Researcher: A loop cysteine stands out at this site, the kind of residue that holds the iron-sulfur cluster in ferredoxins. The target is a 2Fe-2S ferredoxin-type domain-containing protein from Pelagomonadales: MMMRLARLAPRWRAGRVARPWGAPFSSEAQTVSITFIDQEGKETVVPATVGKTVLSAALASDIDIEAACGGELACSTCHVVLEPENYEKLGEPEEEEMDMLDLAFGLTKTSRLCCQIKVTPDLEGTKYTLPEEPAF

The starting design is a 66-residue minibinder: PLSNREIIEINVRTYLRFIRRLPSERQRRAALELVEEYVRLAENASREEAMRIHFEFVRRLKRIRQ

Structure prediction before any mutation:
């Protein structure tokens, strides 16, 4: 009597349980990836939650940014420099942000205070360069 | 949240960083007088009034550079 063991592999080898195509696209939990470039040129990619600020994303990921006033426009220590294309996506800074930027060291044409940048889906893949502050 | 005193200290530090970069001694002296006036006005102000004083003084500092 010929008994062929045509048993299929056990069901526990189903590698189909880790399927990412069901990942929800939800406006409530939407995040984008943004990049901080430090003074040495090291790039760090971090998640940023739509509706929060770029500063919030930096702090959540332990980016080495001073943020002395916590976004209250009492300082310019959250100063970041953007690529021109990305700068244009943000619209005009408010007058108070511009006033504080004018006091910043290393001001450029594409400088912003990242505590004033609200994260939107359009900011996916944007880069923020941390300027060098002089020692006292 | 930051106290009013802590905000004033941050503002003064911000002003001094800017003043150090002013090109002439005359401008730096004029700007330091503004810092002293800022502190006197802000230390007795409410948080909201202190912020209005802060931005007025930022604009005055910018005019000294010009």
């Amino acid at each position: 009597m010929m008994m062929r063991l045509a048993r299929l592999a056990p069901r526990w080898r189903a590698g189909r349980v880790a399927r990412p195509w069901g990942a929800p696209f939800s406006s409530e939990a939407q995040t984008v990836s943004i990049t901080f470039i430090d003074q040495e040129g090291k790039e760090t990619v971090v998640p940023a939650t739509v509706g929060k600020t770029v500063l919030s994303a930096a702090l959540a990921s332990d980016i080495d940014i001073e943020a002395a006033c916590g976004g209250e426009l009492a300082c310019s220590t959250c100063h970041v420099v953007l690529e021109p294309e990305n700068y244009e996506k943000l619209g005009e800074p408010e007058e108070e942000e511009m006033d504080m930027l004018d006091l910043a060291f290393g001001l450029t044409k594409t400088s912003r205070l990242c505590c004033q940048i609200k994260v939107t889906p359009d900011l996916e893949g944007t880069k923020y360069t941390l300027p060098e502050e002089p020692a006292f | 949240p930051l106290s009013n005193r802590e905000i004033i200290e941050i503002n003064v530090r911000t002003y001094l960083r800017f003043i150090r970069r002013l090109p002439s001694e005359r401008q730096r002296r004029a700007a330091l007088e503004l810092v002293e006036e800022y502190v006197r006005l802000a230390e007795n102000a409410s948080r909201e009034e202190a912020m209005r004083i802060h931005f007025e003084f930022v604009r005055r500092l910018k005019r000294i550079r010009q």

How do they meet?

Modeller: The structures and binding outcomes here are all computed, not measured. The binder's first helix lies against the target loop carrying Cys69, Ala74 and Cys75. Its third helix covers the target's Leu73 and a helical stretch from Glu96 to Leu103. Each trial is compared with the reference, the best design so far.

Researcher: Should I prioritize Ile7Leu when choosing which binders to make?

Modeller: Yes, predicted binding rises, and this becomes the reference. In the first helix, both isoleucine and leucine only graze the target's Glu72 and Ala74, so the contacts don't explain the gain. Leucine's greater preference for helices may help.

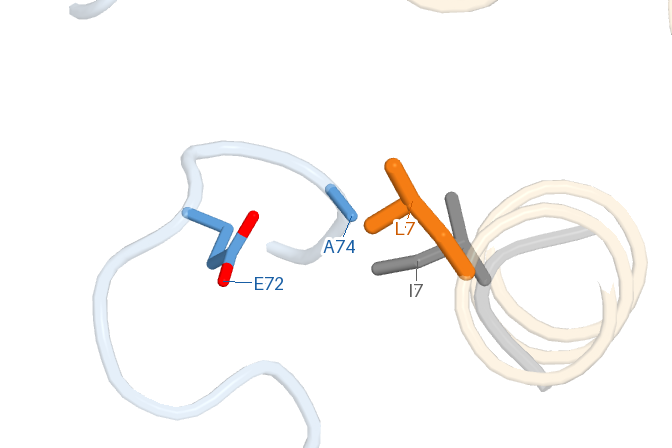
Ile7Leu beside Glu72 and Ala74, with the old side chain gray, the new one orange and target residues blue. Here and below, any dashes link polar atoms that lie close in one sampled model; only those that persist from model to model count as bonds in the text.

Researcher: Would Thr14Asn make the binder better?

Modeller: Probably not; it looks far worse. Thr14, in the first helix, hydrogen-bonds to the target's Ala74 backbone and rests against Cys75. With asparagine there is no reliable predicted placement of the binder. Threonine's compact pairing of hydroxyl and methyl may suit this spot better than an amide.

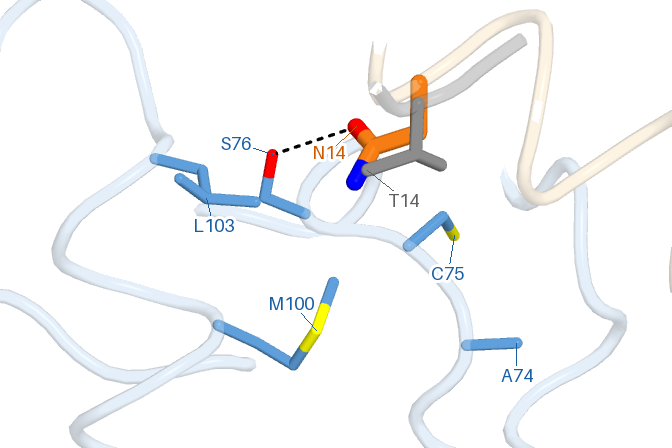
Thr14Asn with the target's Ala74, Cys75 and Ser76.

Researcher: Should I expect Ile10Val to boost binding?

Modeller: No, expect essentially no change, so the reference stays. Both side chains sit against the target's Cys69 and Ala74, suggesting that isoleucine's extra carbon is dispensable.

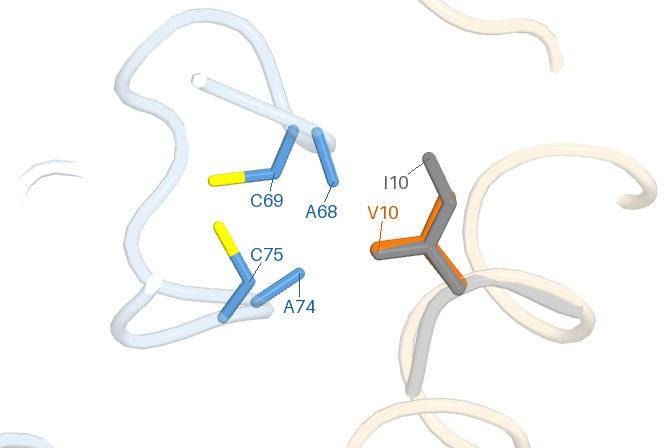
Ile10Val with the target's Cys69 and Ala74.

Researcher: Tell me whether Thr14Gln + Arg20Ala affects how the binder binds the target.

Modeller: It seems to: predicted binding weakens. Gln14 keeps the bond to Ala74 and the Cys75 contact, adding hydrogen bonds to the target's Ser76 and contact with Leu103. Ala20, though, gives up arginine's contact with the target's Phe136. The binder's Ile10 also shifts from Cys69 and Ala74 to Ala68, its Met51 meets Ala74, and its His54 trades the Leu73 backbone for that of Ala74. Either substitution could be responsible, and extra hydrogen bonds evidently don't guarantee a gain.

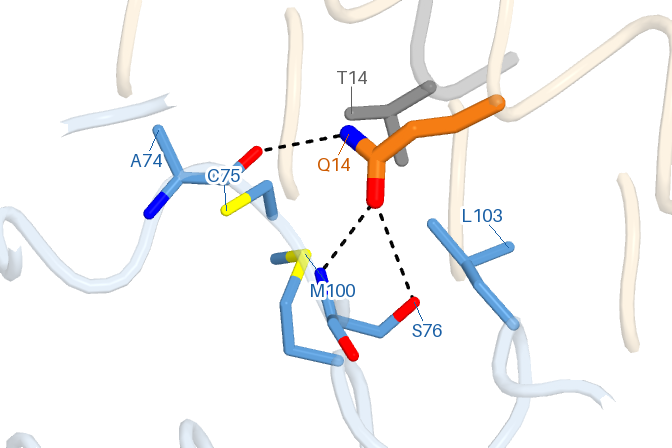
Thr14Gln with the target's Ala74, Cys75, Ser76 and Leu103.

Researcher: Is Lys62Ala one to prioritize?

Modeller: No, deprioritize it; modelled binding falls. Lys62, in the third helix, forms salt bridges with the target's Asp99 and Asp102. Alanine only brushes Asp102 and Leu103, probably leaving this acidic patch short of a positive partner.

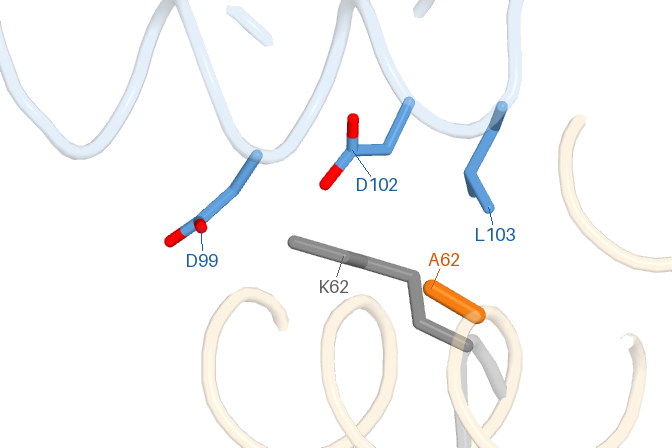
Lys62Ala with the target's Asp99, Asp102 and Leu103.

Researcher: Would Asn11Met make the binder better?

Modeller: Probably, yes; the prediction improves, and this is the new reference. Asn11 hardly reaches the target's Ala74, whereas methionine settles against it. Along the same helix, Leu7 now also packs against Ala74, and Ile10 gains the target's Ala68. A flexible, nonpolar side chain plausibly covers alanine's methyl group better than a short, polar one.

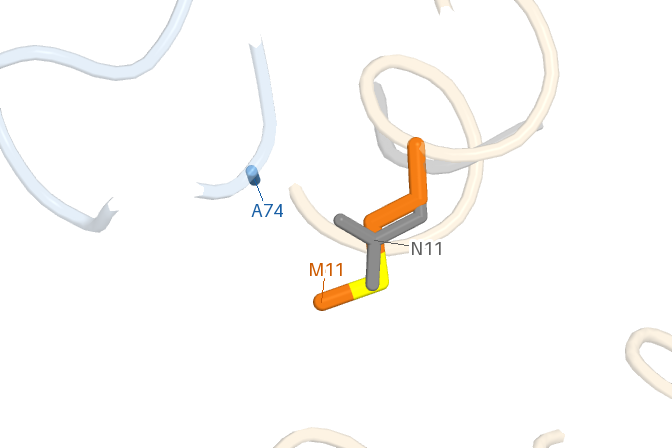
Asn11Met with the target's Ala74.

Researcher: Should I expect a boost from Arg47Lys?

Modeller: No, expect about the same binding, and the reference stands. At this third-helix position, either residue forms a salt bridge with the target's Glu72, so the two positive groups seem interchangeable.

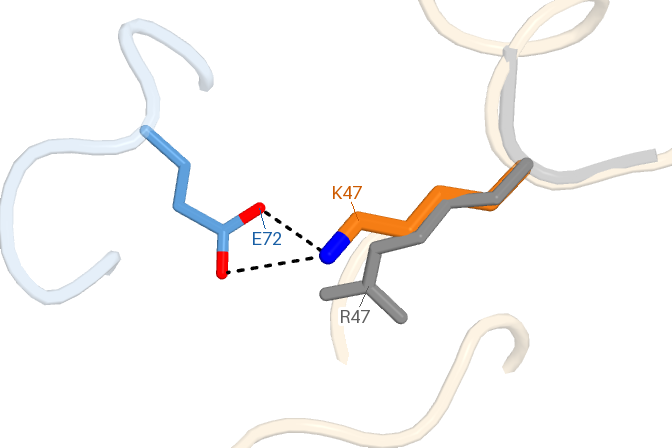
Arg47Lys with the target's Glu72.

Researcher: Tell me whether Leu7Asn affects binding.

Modeller: It seems to: computed binding weakens. In the current reference, Leu7 lies snugly against the target's Glu72 and Ala74, while asparagine only skims them. Its polar amide is probably a poor replacement for that hydrocarbon surface.

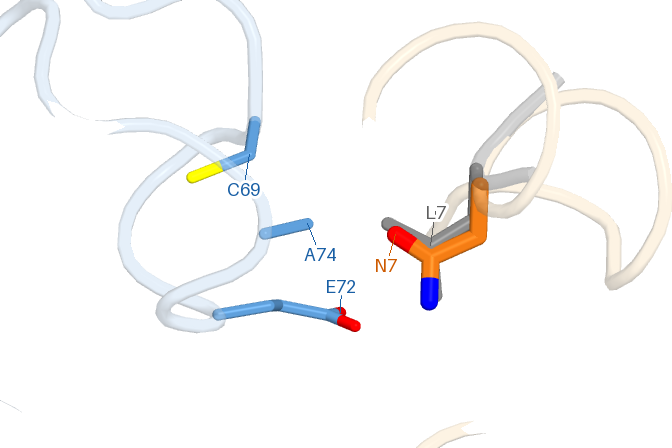
Leu7Asn with the target's Glu72 and Ala74.

Researcher: Should I prioritize Met11Phe + Met51Arg?

Modeller: No, predicted binding falls sharply. Phe11 has no consistent target contact where methionine covered Ala74, and Leu7 loses Ala74 too. In the third helix, Met51 was only just reaching the target's Glu72 and Leu73, and arginine there hydrogen-bonds to the Glu72 backbone. The lost cover over Ala74 is a plausible cause, but the pair's effects can't be separated.

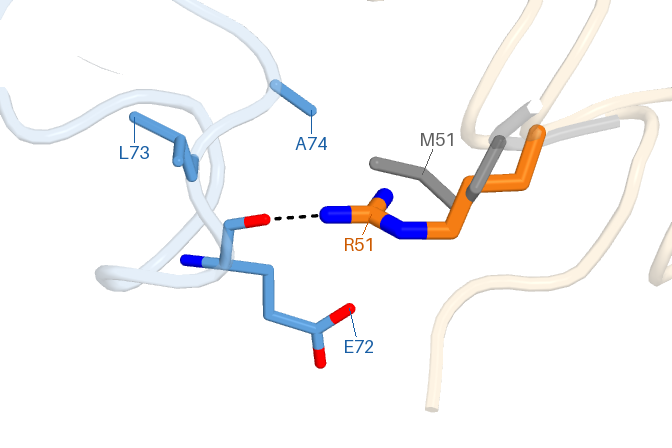
Met51Arg with the target's Glu72, Leu73 and Ala74.

Researcher: Would Phe18Lys make a better binder?

Modeller: Probably not; it looks worse. Phe18, in the first helix, leans on the target's Leu103. Lysine keeps that contact and adds a hydrogen bond to the Asp102 backbone, while the salt bridge to Asp102 passes from the binder's Lys62 to its Arg65. A broad nonpolar ring may simply suit leucine better than a slim, charged chain.

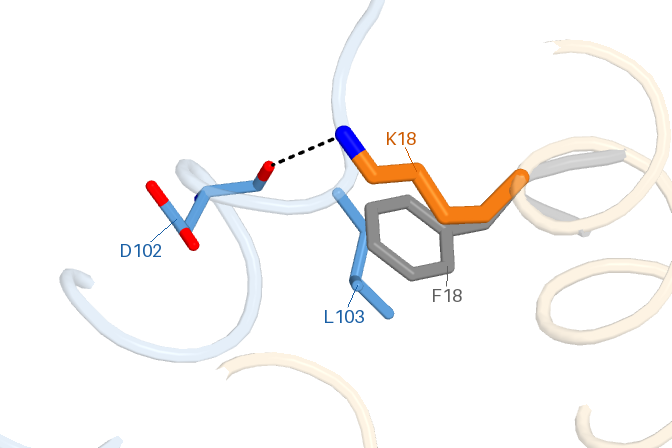
Phe18Lys with the target's Asp102 and Leu103.

Researcher: Should I expect Phe55Trp to boost binding?

Modeller: No, expect a decline. Both rings contact the target's Leu73, Glu96 and Met100 from the third helix, but with tryptophan the binder's Val58 loses Met100. The larger ring may prop the helices slightly apart.

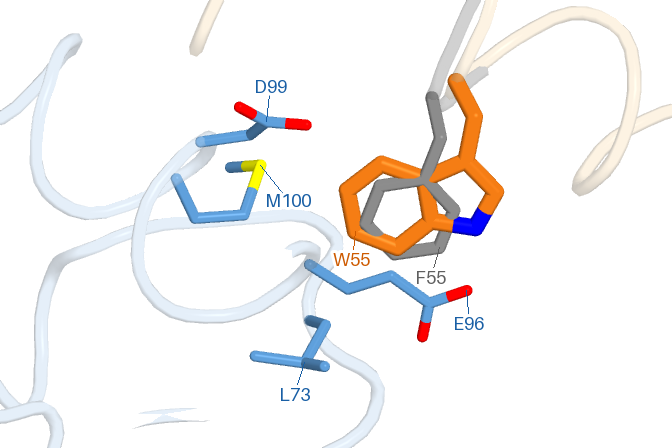
Phe55Trp with the target's Leu73, Glu96 and Met100.

Researcher: Tell me whether Leu7Phe + Arg59Glu changes how the binder binds.

Modeller: It seems to: predicted binding weakens greatly. Phe7 keeps the target's Ala74 but loses Glu72. In the third helix, Arg59 formed a salt bridge with the target's Asp99, whereas glutamate finds no stable partner. The binder's His54 also loses contact with Ala74, and Val58 with Met100. Extra bulk by the loop and negative charge near an aspartate could both hurt, and neither is isolated.

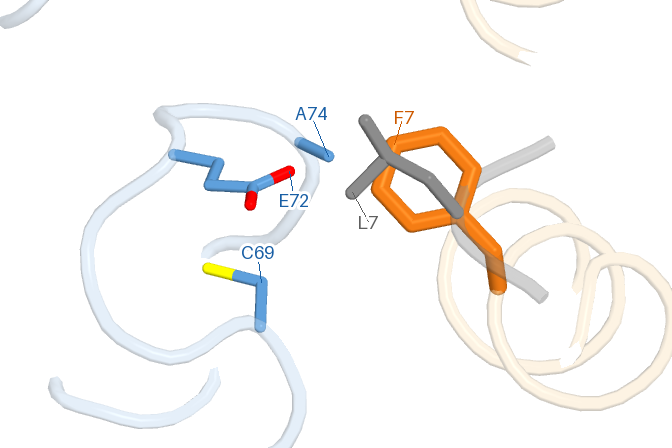
Leu7Phe with the target's Cys69, Glu72 and Ala74.

Researcher: Should Ile10Val + Arg59Leu be a priority?

Modeller: Yes, modelled binding rises, and the pair enters the reference. Val10 keeps the target's Ala68 and Cys69 but lets go of Ala74. Leu59 gives up the salt bridge and scarcely reaches Asp99. These losses don't explain the improvement. Ile10Val alone was neutral, which hints at Arg59Leu, but that was before Met11 arrived, so the credit stays with the pair.

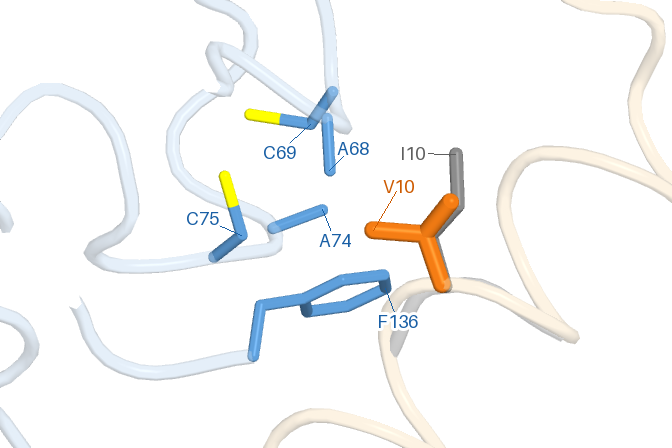
Ile10Val with the target's Ala68, Cys69 and Ala74.

Researcher: Would Val10Phe make the binder better?

Modeller: Probably not; it looks much worse. Valine touches the target's Ala68 and Cys69, but phenylalanine keeps only Ala68, and the binder's Val58 loses Met100. Since valine and isoleucine both fit, the ring is probably too bulky to sit against this loop.

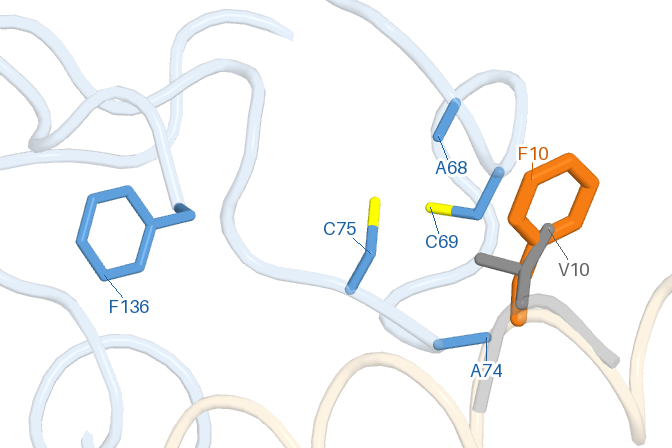
Val10Phe with the target's Ala68 and Cys69.

Researcher: Should I expect Val58Ile to boost binding?

Modeller: No, a decline is likely. Isoleucine retains valine's contacts with the target's Asp99, Met100 and Leu103, but the binder's His54 and Phe55 both lose Met100. Even one extra carbon may be enough to lift these neighbors off the methionine.

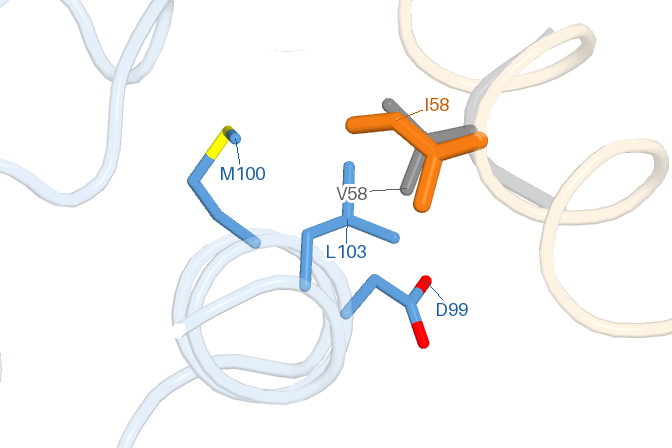
Val58Ile with the target's Asp99, Met100 and Leu103.

Researcher: Tell me whether Met11Arg affects binding.

Modeller: It seems to: predicted binding weakens severely. Methionine rests on the target's Ala74, whereas the arginine variant yields no trustworthy bound arrangement, so its contacts can't be read. A charged group is probably unwelcome over that small nonpolar surface.

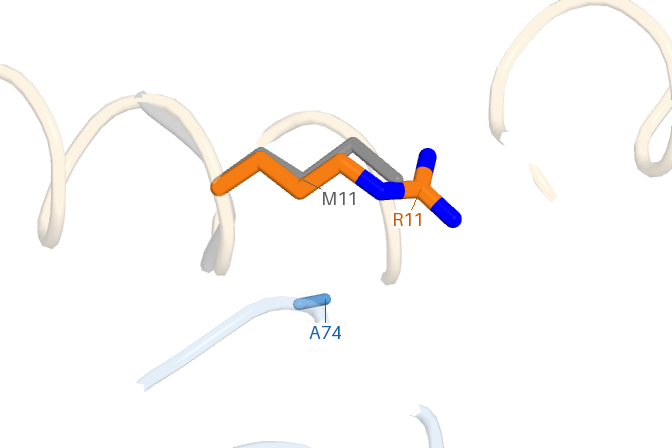
Met11Arg with the target's Ala74, the variant laid onto the earlier design's pose.

Researcher: Which design comes out best overall?

Modeller: The one carrying Ile7Leu + Ile10Val + Asn11Met + Arg59Leu, which has a confidently modelled interface and is predicted to bind far better than the starting design: PLSNRELIEVMVRTYLRFIRRLPSERQRRAALELVEEYVRLAENASREEAMRIHFEFVLRLKRIRQ

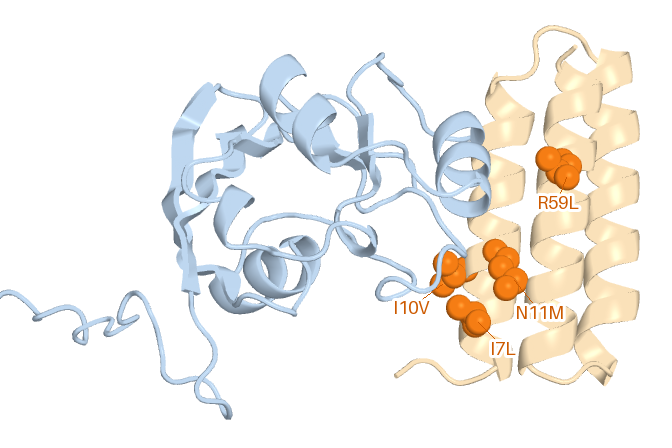
The whole final complex, with the target pale blue, the binder pale orange and side chains that differ from the start as orange spheres.

Researcher: What does this target want from a binder?

Modeller: The predictions favor nonpolar side chains of modest size over the target's cysteine-bearing loop. On the binder's first helix, that means leucine at 7 and methionine at 11 around the target's Ala74, and valine or isoleucine at 10 against Cys69. Thr14 supplies a hydrogen bond to the Ala74 backbone, and Phe18 covers Leu103.

On the third helix, they favor keeping Phe55 and Val58, which join His54 around the target's Met100. Positive charge suits position 62, facing Asp99 and Asp102, and either arginine or lysine serves at 47, facing Glu72. Not every salt bridge is needed, since the best design has leucine at 59. The binder's Arg17 pairs with the target's Glu66 and its Arg21 bonds to the Leu103 backbone, but those positions and His54 are untested.

The predictions argue against extra bulk at 55 and 58, an aromatic ring at 10, asparagine at 7 or 14, positive charge at 11 or 18, and alanine at 62. Phenylalanine at 7 or 11, glutamine at 14, alanine at 20, arginine at 51 and glutamate at 59 appear only in pairs that fare worse, so each is suspect without being individually to blame.